# Nanobody edits against a Chitinophaga four-helix bundle

The target was a four-helix bundle protein from Chitinophaga, or possibly one domain of it. The site was a largely helical surface of mixed hydrophobic and polar residues, extending to the N-terminus and a short loop between helices.

Target sequence: MFGIRTVKLFLYMKKKGTEQVLMRQLLKSGTSIGANIEEAVGASSQRDFIYKLDISCRETRETIFWLKLLRDTQILEQKIAASMLKDSEELARIIGSIQKSIKSRNNKTTPNS

Starting nanobody: QVQLQESGGGLVQAGGSLRLSCAASGTTISKNVMGWYRQAPGKQREWVAGILIDGSTNYADFVKGRFTISRDNAKNTVFLQMNSLKPEDTAVYYCNRFTPATLFGIAPWGKGTQVTVSS

This is the structural model for those sequences.
């Protein structure tokens, strides 16, 4: 939903002739989330999994930043921005909860007890 | 082609237990990162528990040792054992693969299974 929506939003805004510099930043960060999740799925170790998840988390936070900027400068319509922010914030919470759990468990077992 | 079917929900008193099942077809659960998620009315979906390919398990903070995720690779099924249930656990519970297709809505979420915990 979110990655596809990011591409569709970019194509829609490009068709309207909207300033492309900021929209290209949104496209880059929004699509990078999916690429890093796909790499995490293929990871052979928990360490590699969390490493790729960390990248996805940063890209999700960056995507939220760009969406807010485009909303607050009125380049992106308020209803579209609100919908995309809701989805991106849900994704950030899911990824963040998984990261927190793995890092917390590793701290508890790190002494190799 | 990948199909995940949640079951085992129902109405239970606070302090009670339920065991959720997620039967998979079109994919091998042991080769995927699998997770349980939940969504209460008017709230956003949140992650509950996960089981990685190597079998290691992780849980959200609110679980606090009350839930256990597991899998039976021979039955291609993921489970969520839920003990000491609280009214705050009332939600529709979903299982899914941790993939871009699922997380970005290309592959839809299943119908889920309703868990209702009465006080």
């Amino acid at each position: 939903m979110f990655g596809i929506r990011t591409v569709k939003l970019f194509l829609y805004m490009k068709k309207k002739g909207t300033e492309q510099v900021l929209m290209r930043q949104l496209l880059k960060s929004g699509t990078s989330i999916g690429a890093n999740i796909e790499e995490a799925v293929g990871a052979s170790s928990q360490r590699d999994f969390i490493y790729k998840l960390d990248i996805s988390c940063r890209e999700t936070r960056e995507t939220i930043f760009w969406l807010k900027l485009l909303r607050d400068t009125q380049i992106l319509e308020q209803k579209i921005a609100a919908s995309m922010l809701k989805d991106s914030e849900e994704l950030a919470r899911i990824i963040g909860s998984i990261q927190k759990s793995i890092k917390s468990r590793n701290n508890k077992t790190t002494p190799n007890s | 082609q990948v199909q995940l079917q949640e079951s085992g929900g129902g109405l239970v008193q606070a302090g009670g237990s339920l065991r959720l099942s997620c039967a998979a077809s079109g994919t091998t659960i042991s080769k995927n990162v699998m997770g349980w998620y939940r969504q209460a009315p008017g709230k956003q979906r949140e992650w509950v528990a996960g089981i990685l390919i190597d079998g290691s398990t992780n849980y959200a903070d609110f679980v606090k040792g009350r839930f256990t995720i597991s899998r039976d690779n021979a039955k291609n099924t993921v489970f969520l054992q839920m003990n000491s249930l609280k009214p705050e656990d009332t939600a529709v519970y979903y299982c899914n693969r941790f993939t871009p297709a699922t997380l970005f809505g290309i592959a839809p979420w299943g119908k889920g299974t309703q868990v209702t915990v009465s006080s």

Numbering runs sequentially along each chain, without an antibody scheme. All structures and changes in binding were computed rather than measured. Each trial edited the running best and was compared with it.

## 1. Val33→His + Leu103→Phe

Val33→His + Leu103→Phe rendered the binder less sticky in the prediction. Val33 in CDR1 had rested against the target's Phe49, and Leu103 in CDR3 against its Ile37 and Leu91. The variant could not be placed reliably. Either ring may have fitted poorly, and the starting design stayed.

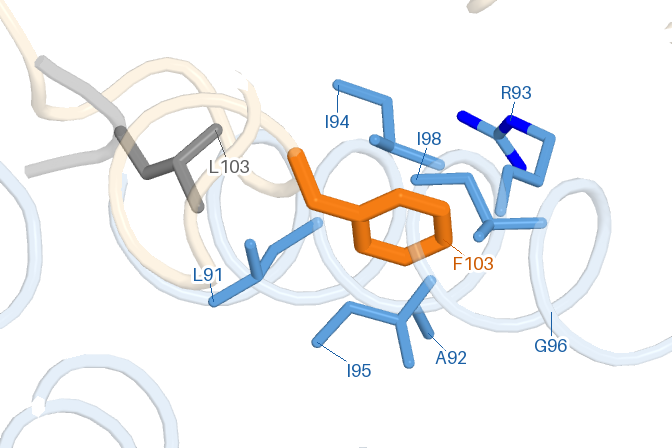
Leu103→Phe (old side chain gray, new orange) laid onto the earlier pose, near target Leu91, Ile94 and Ile95 (blue). Only one of the repeated predictions is pictured each time, with dashes for its possible hydrogen bonds; only those that persist from model to model count as bonds in the text.

## 2. Phe98→Leu

The binder was altered by Phe98→Leu, and its predicted grip loosened. This CDR3 ring had touched the target's Ile37, Phe49, Leu53 and Ile98. No dependable pose emerged, perhaps because leucine underfilled that greasy patch with the loop as it then was.

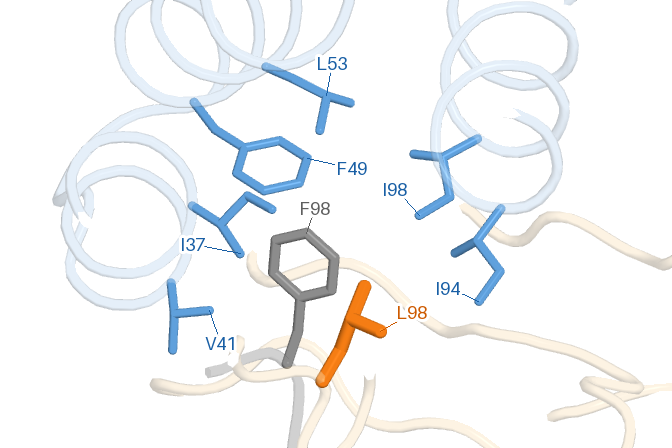
Phe98→Leu with target Ile37, Phe49, Leu53 and Ile98.

## 3. Asn58→Tyr + Phe104→His

With Asn58→Tyr + Phe104→His, predicted affinity was roughly maintained. In CDR2, Tyr58 kept the contact with the target's Ile102, reached Ser101 and Arg105, and hydrogen-bonded to Gln46. In CDR3, His104 gave up the target's Ile33, Gly34 and Leu91 but bonded to the backbone of Phe2 and Gly3. Polar gains may have offset lost burial; neither edit was kept.

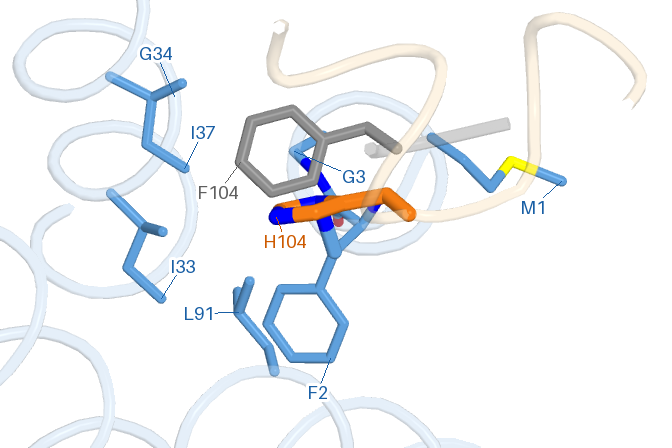
Phe104→His with target Met1, Phe2, Gly3 and Ile33.

## 4. Asn58→Met + Pro100→Arg

Variant Asn58→Met + Pro100→Arg behaved as a compromised binder in the model. Asn58 had touched the target's Ile102, while Pro100 in CDR3 lay against its Gly34, Ile37 and Glu38. Arginine may have been too bulky so near that helix, despite the neighbouring acid, but the uncertain pose left this open.

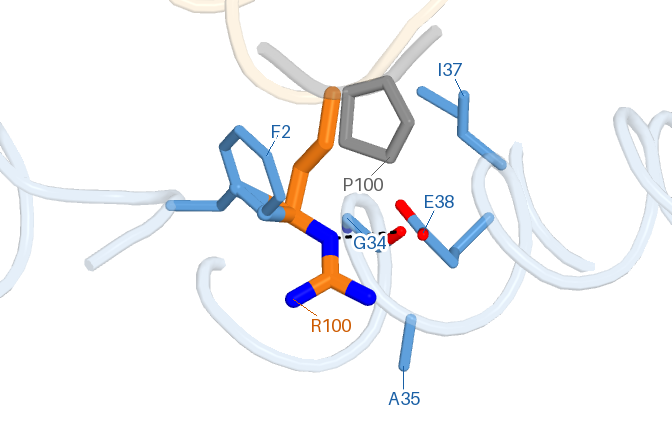
Pro100→Arg with target Gly34, Ile37 and Glu38.

## 5. Leu52→Val + Ser56→Pro + Ile106→Ser

Leu52→Val + Ser56→Pro + Ile106→Ser lowered the predicted stickiness. In CDR2, Leu52 had met the target's Gln46 and Phe49, and Ser56 had grazed Gln46 and Arg105. Ile106 in CDR3 had touched the target's Ile4. Two hydrophobic side chains shrank and proline constrained a loop, any of which might explain the lack of a settled pose.

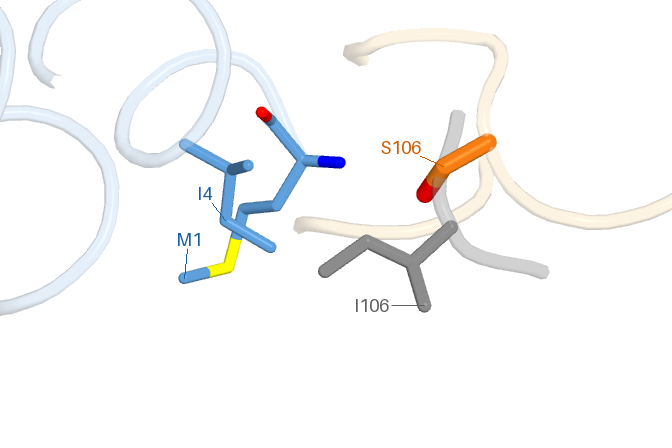
Ile106→Ser with target Met1 and Ile4.

## 6. Ser56→Thr + Phe98→Ile + Phe104→Leu

The binder received Ser56→Thr + Phe98→Ile + Phe104→Leu, and its modelled grip weakened. No reliable complex resulted. Ser56 had been peripheral, so the likelier cause was losing the rings that covered the target's Phe49 patch and its Ile33 and Leu91.

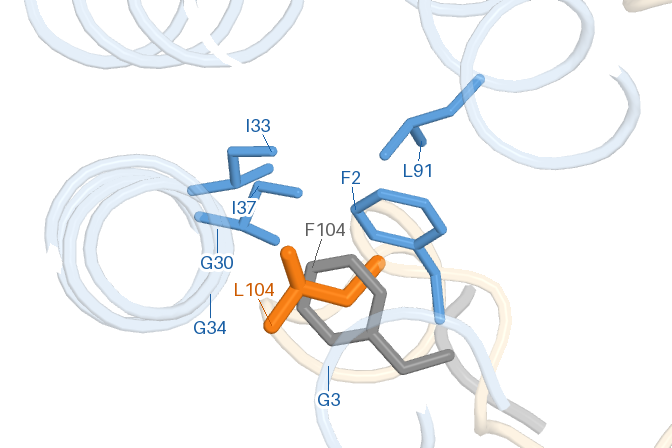
Phe104→Leu laid onto the earlier pose, near target Phe2, Ile33 and Leu91.

## 7. Tyr59→Pro + Phe98→Leu + Thr99→Ser

After Tyr59→Pro + Phe98→Leu + Thr99→Ser, computed affinity worsened. The backbone of Tyr59 in CDR2 had hydrogen-bonded to the target's Ser101, and proline, lacking an amide hydrogen, could have disturbed that. Thr99 had only brushed the target's Ile37. The pose was unresolved, as with Phe98→Leu alone.

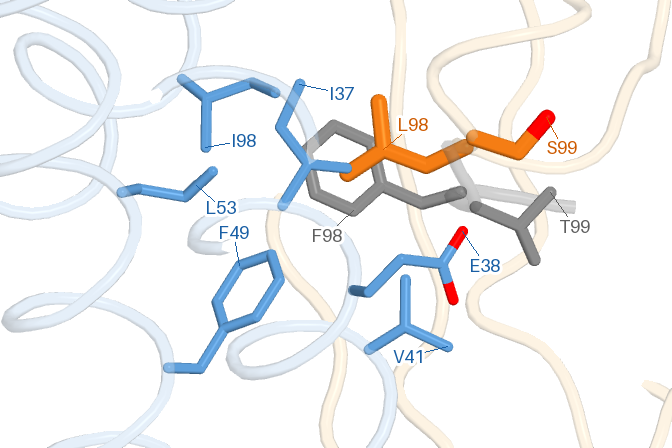
Phe98→Leu + Thr99→Ser with target Ile37, Glu38 and Phe49.

## 8. Val33→Ile + Thr57→Gln + Phe104→Asp

Variant Val33→Ile + Thr57→Gln + Phe104→Asp was modelled as a poorer binder. Val33 had touched the target's Phe49, and the backbone of Thr57 in CDR2 had bonded to its Arg105. No trustworthy pose was found. A charge in Phe104's hydrophobic surroundings was a plausible, though unisolated, cause.

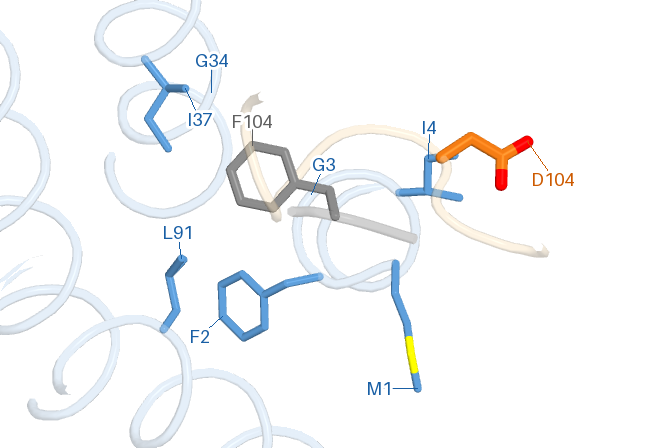
Phe104→Asp laid onto the earlier pose, near target Phe2, Ile37 and Leu91.

## 9. Phe98→Leu + Pro100→Gly + Leu103→Ile

Phe98→Leu + Pro100→Gly + Leu103→Ile made the binder far stickier in the prediction, and became the running best. Leu98 retained only the target's Phe49, Gly100 hydrogen-bonded through its backbone to Glu38, and Ile103 moved to Met1 and Phe2. Framework Trp109 gained a bond to the target's Glu90 and contact with Ile94, while binder Ser56 bonded to Gln46.

Since Phe98→Leu alone had scored worse, its effect appeared to depend on its neighbours. Glycine may have let CDR3 settle differently, though no variant isolated it.

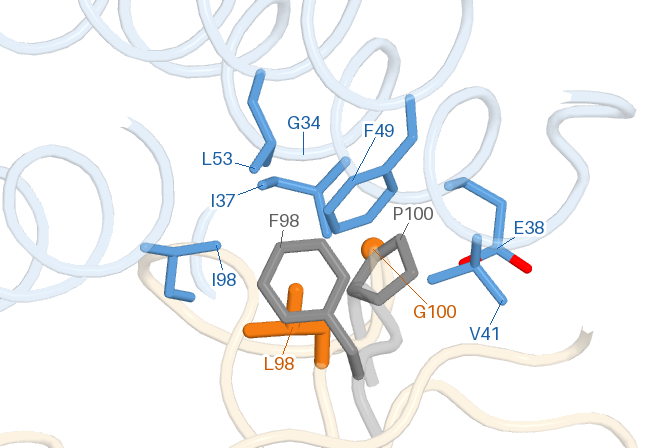
Phe98→Leu + Pro100→Gly with target Ile37, Glu38 and Phe49.

## 10. Leu52→Ile

The binder was changed by Leu52→Ile, which tightened its predicted grip and was carried forward. Both side chains touched the target's Gln46 and Phe49. Nearby, binder Asn58 gained hydrogen bonds to Gln46 and Arg105 as Ser56 lost its bond, and Phe104 reached the target's Met84. Branching closer to the backbone may have seated CDR2 better.

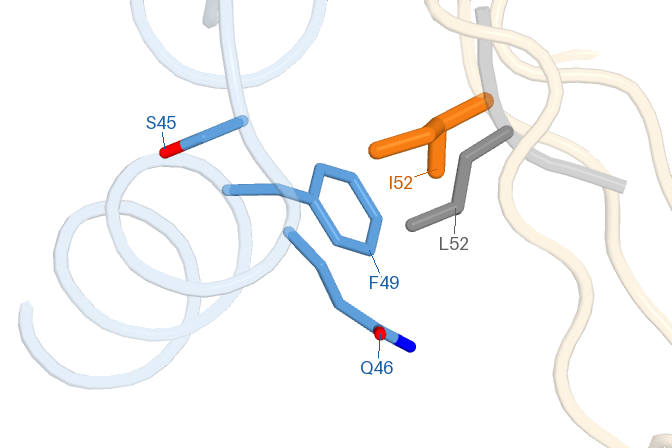
Leu52→Ile with target Ser45, Gln46 and Phe49.

## 11. Asn32→Leu + Gly100→Leu + Ile103→Leu

With Asn32→Leu + Gly100→Leu + Ile103→Leu, predicted affinity worsened sharply. Asn32 in CDR1 had skimmed the target's Val41, Gly100 had bonded to Glu38, and Ile103 by then lay against Arg5. The variant had no credible placement. Leucine at 100 may have crowded the loop, but the other edits could equally have contributed.

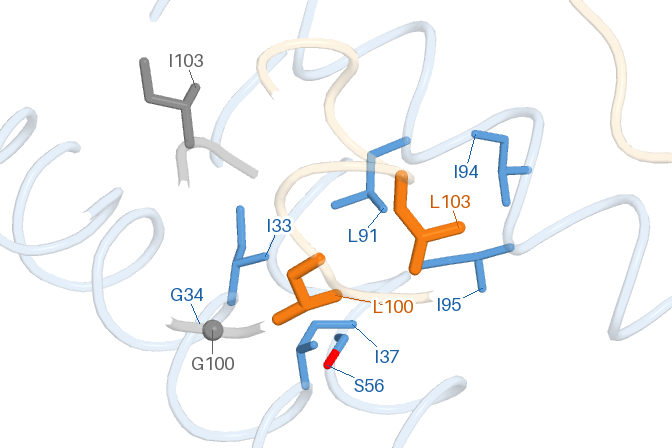
Gly100→Leu + Ile103→Leu laid onto the earlier pose, near target Ile33, Ile37 and Leu91.

## 12. Thr99→Gly + Ile103→Tyr

Variant Thr99→Gly + Ile103→Tyr behaved as an improved binder in the model and became the running best. Ile103 had simply touched the target's Arg5. Tyr103 hydrogen-bonded to it, also lay against Ser83 and Met84, and bonded through its backbone to Thr6. Position 99 stayed marginal, moving from the target's Ile37 and Glu38 toward Leu91 and Ile94.

The pose shifted: binder Val33 paired backbones with the target's Val41, while Gly100 lost Glu38 and Leu98 lost Phe49.

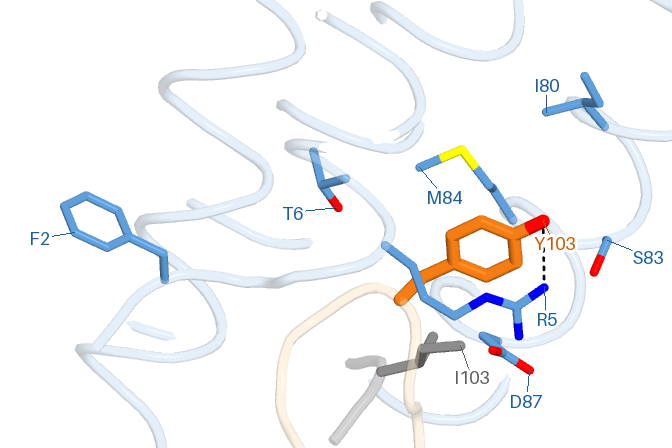
Ile103→Tyr with target Arg5, Thr6, Ser83 and Met84.

## 13. Tyr103→Ile

Tyr103→Ile left the binder much less sticky in the prediction. Isoleucine kept only the target's Met84, losing Ser83 and the bonds to Arg5 and Thr6. This isolated position 103: with Gly99 present, a ring able to both pack and hydrogen-bond appeared to anchor the loop.

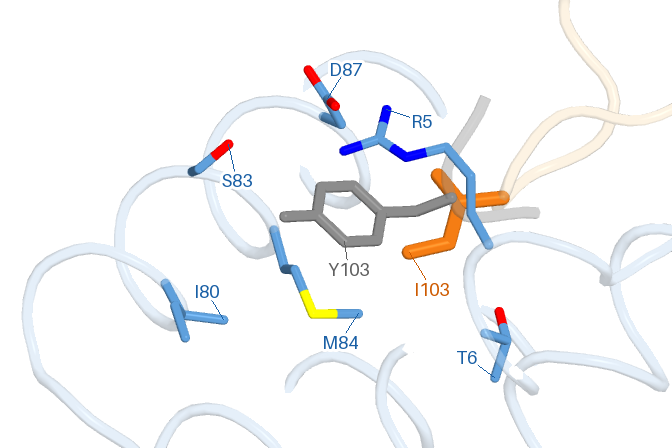
Tyr103→Ile with target Arg5, Thr6, Ser83 and Met84.

## 14. Ile53→Pro + Asn58→Leu + Tyr103→Ile

The binder was altered by Ile53→Pro + Asn58→Leu + Tyr103→Ile, and its computed grip loosened. In CDR2, Pro53 kept only Ala43 of the target's Gly42–Ser44 stretch. Leu58 gained the target's Phe49 but could not hydrogen-bond to Gln46 or Arg105. Ile103 held no lasting contact, which probably contributed given the previous trial.

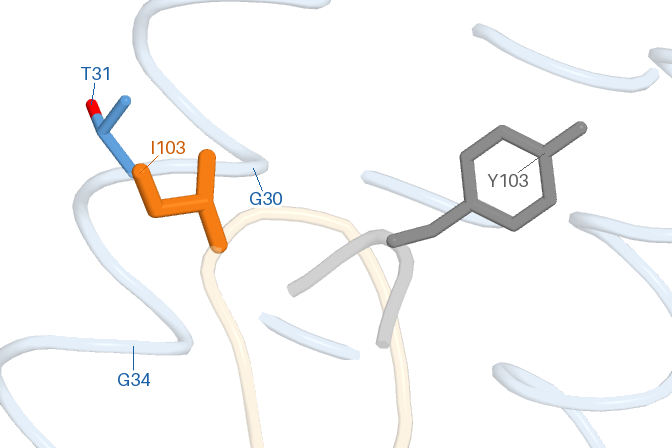
Tyr103→Ile with the old binder laid onto the new pose, near target Gly30, Thr31 and Gly34.

## 15. Asn32→Val

After Asn32→Val, predicted affinity fell steeply. Valine made fuller contact with the target's Val41, but binder Arg45, Leu98 and Ala101 lost their packing against the target's Glu90, Ile37 and Asp87, respectively. The local contact did not explain the drop; asparagine may have supported the loop arrangement.

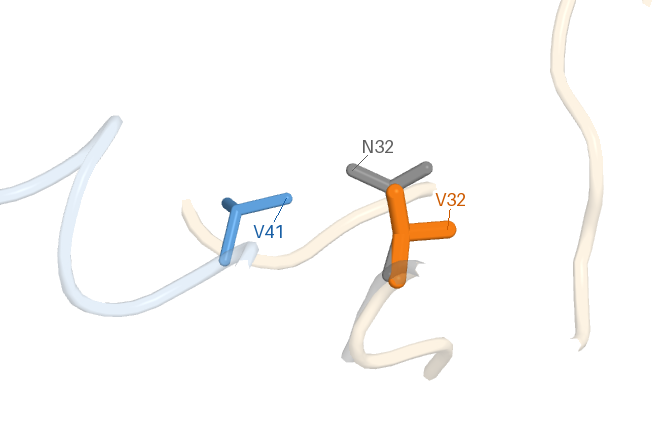
Asn32→Val with target Val41.

## 16. Leu98→Arg

Variant Leu98→Arg was modelled as a severely compromised binder. Leu98 had nestled among the target's Ile37, Val41 and Leu53. The variant found no convincing pose, probably because that hydrophobic patch offered a buried charge no partner.

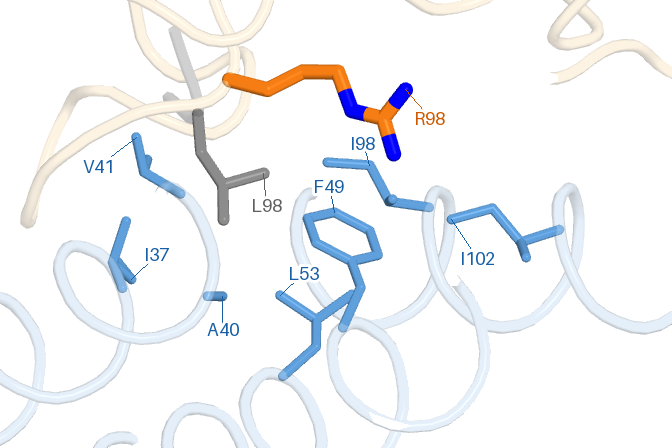
Leu98→Arg with target Ile37, Val41, Phe49 and Leu53.

## 17. Asn58→His + Ala101→Arg + Thr102→Gln

Asn58→His + Ala101→Arg + Thr102→Gln rendered the binder less sticky in the model. His58 kept the target's Ile102 but lost the bonds to Gln46 and Arg105. In CDR3, Arg101 left the target's Asp87 and only grazed Glu38, while Gln102 lost threonine's bond to Arg5. The pose shifted, restoring Gly100's bond to Glu38 but breaking Val33's backbone pairing, apparently a poor exchange.

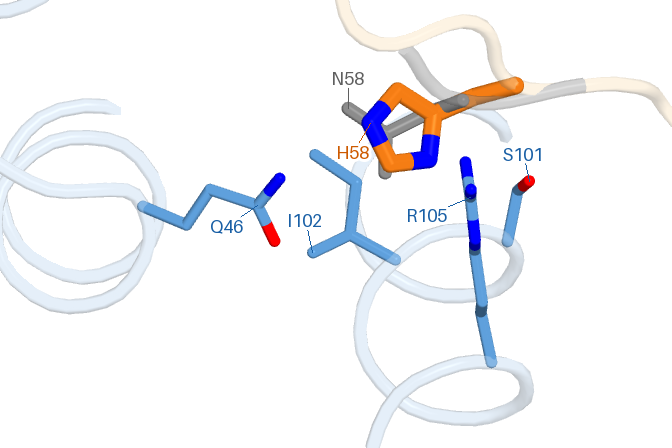
Asn58→His with target Gln46, Ile102 and Arg105.

## The final design

The best design came from trial 12 and carried Leu52→Ile + Phe98→Leu + Thr99→Gly + Pro100→Gly + Leu103→Tyr. It was predicted to bind far better than the start, with a confidently modelled interface.

Final sequence: QVQLQESGGGLVQAGGSLRLSCAASGTTISKNVMGWYRQAPGKQREWVAGIIIDGSTNYADFVKGRFTISRDNAKNTVFLQMNSLKPEDTAVYYCNRLGGATYFGIAPWGKGTQVTVSS

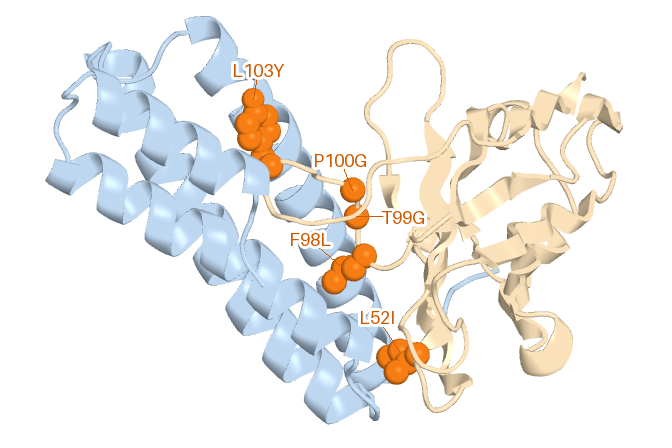
The final complex, with the target pale blue, the binder pale orange and side chains that differ from the start as orange spheres.

## What this target wants

In CDR3, the predictions favored a hydrophobic side chain at 98 against the target's Ile37, Val41 and Leu53, with leucine preferred only alongside other loop edits. They favored glycines at 99 and 100, neither tested alone, and Tyr103 reaching the target's Arg5, Thr6 and Met84. Phe104 covered the target's Ile33 and Met84, and binder Arg97 formed a salt bridge with Glu38.

Elsewhere they favored Asn32, Ile52 against the target's Phe49, and a hydrogen-bonding residue at 58 facing its Gln46 and Arg105. Framework Tyr37, Trp47 and Trp109 covered the helix bearing the target's Ile94 and Ile98, while Arg45 and Asp61 paired with its Glu90 and Lys100.

The predictions most clearly disfavored arginine at 98, valine at 32, and isoleucine at 103 once Gly99 was present. Bulky residues at 100 and prolines in CDR2 also looked risky, though only in combined edits.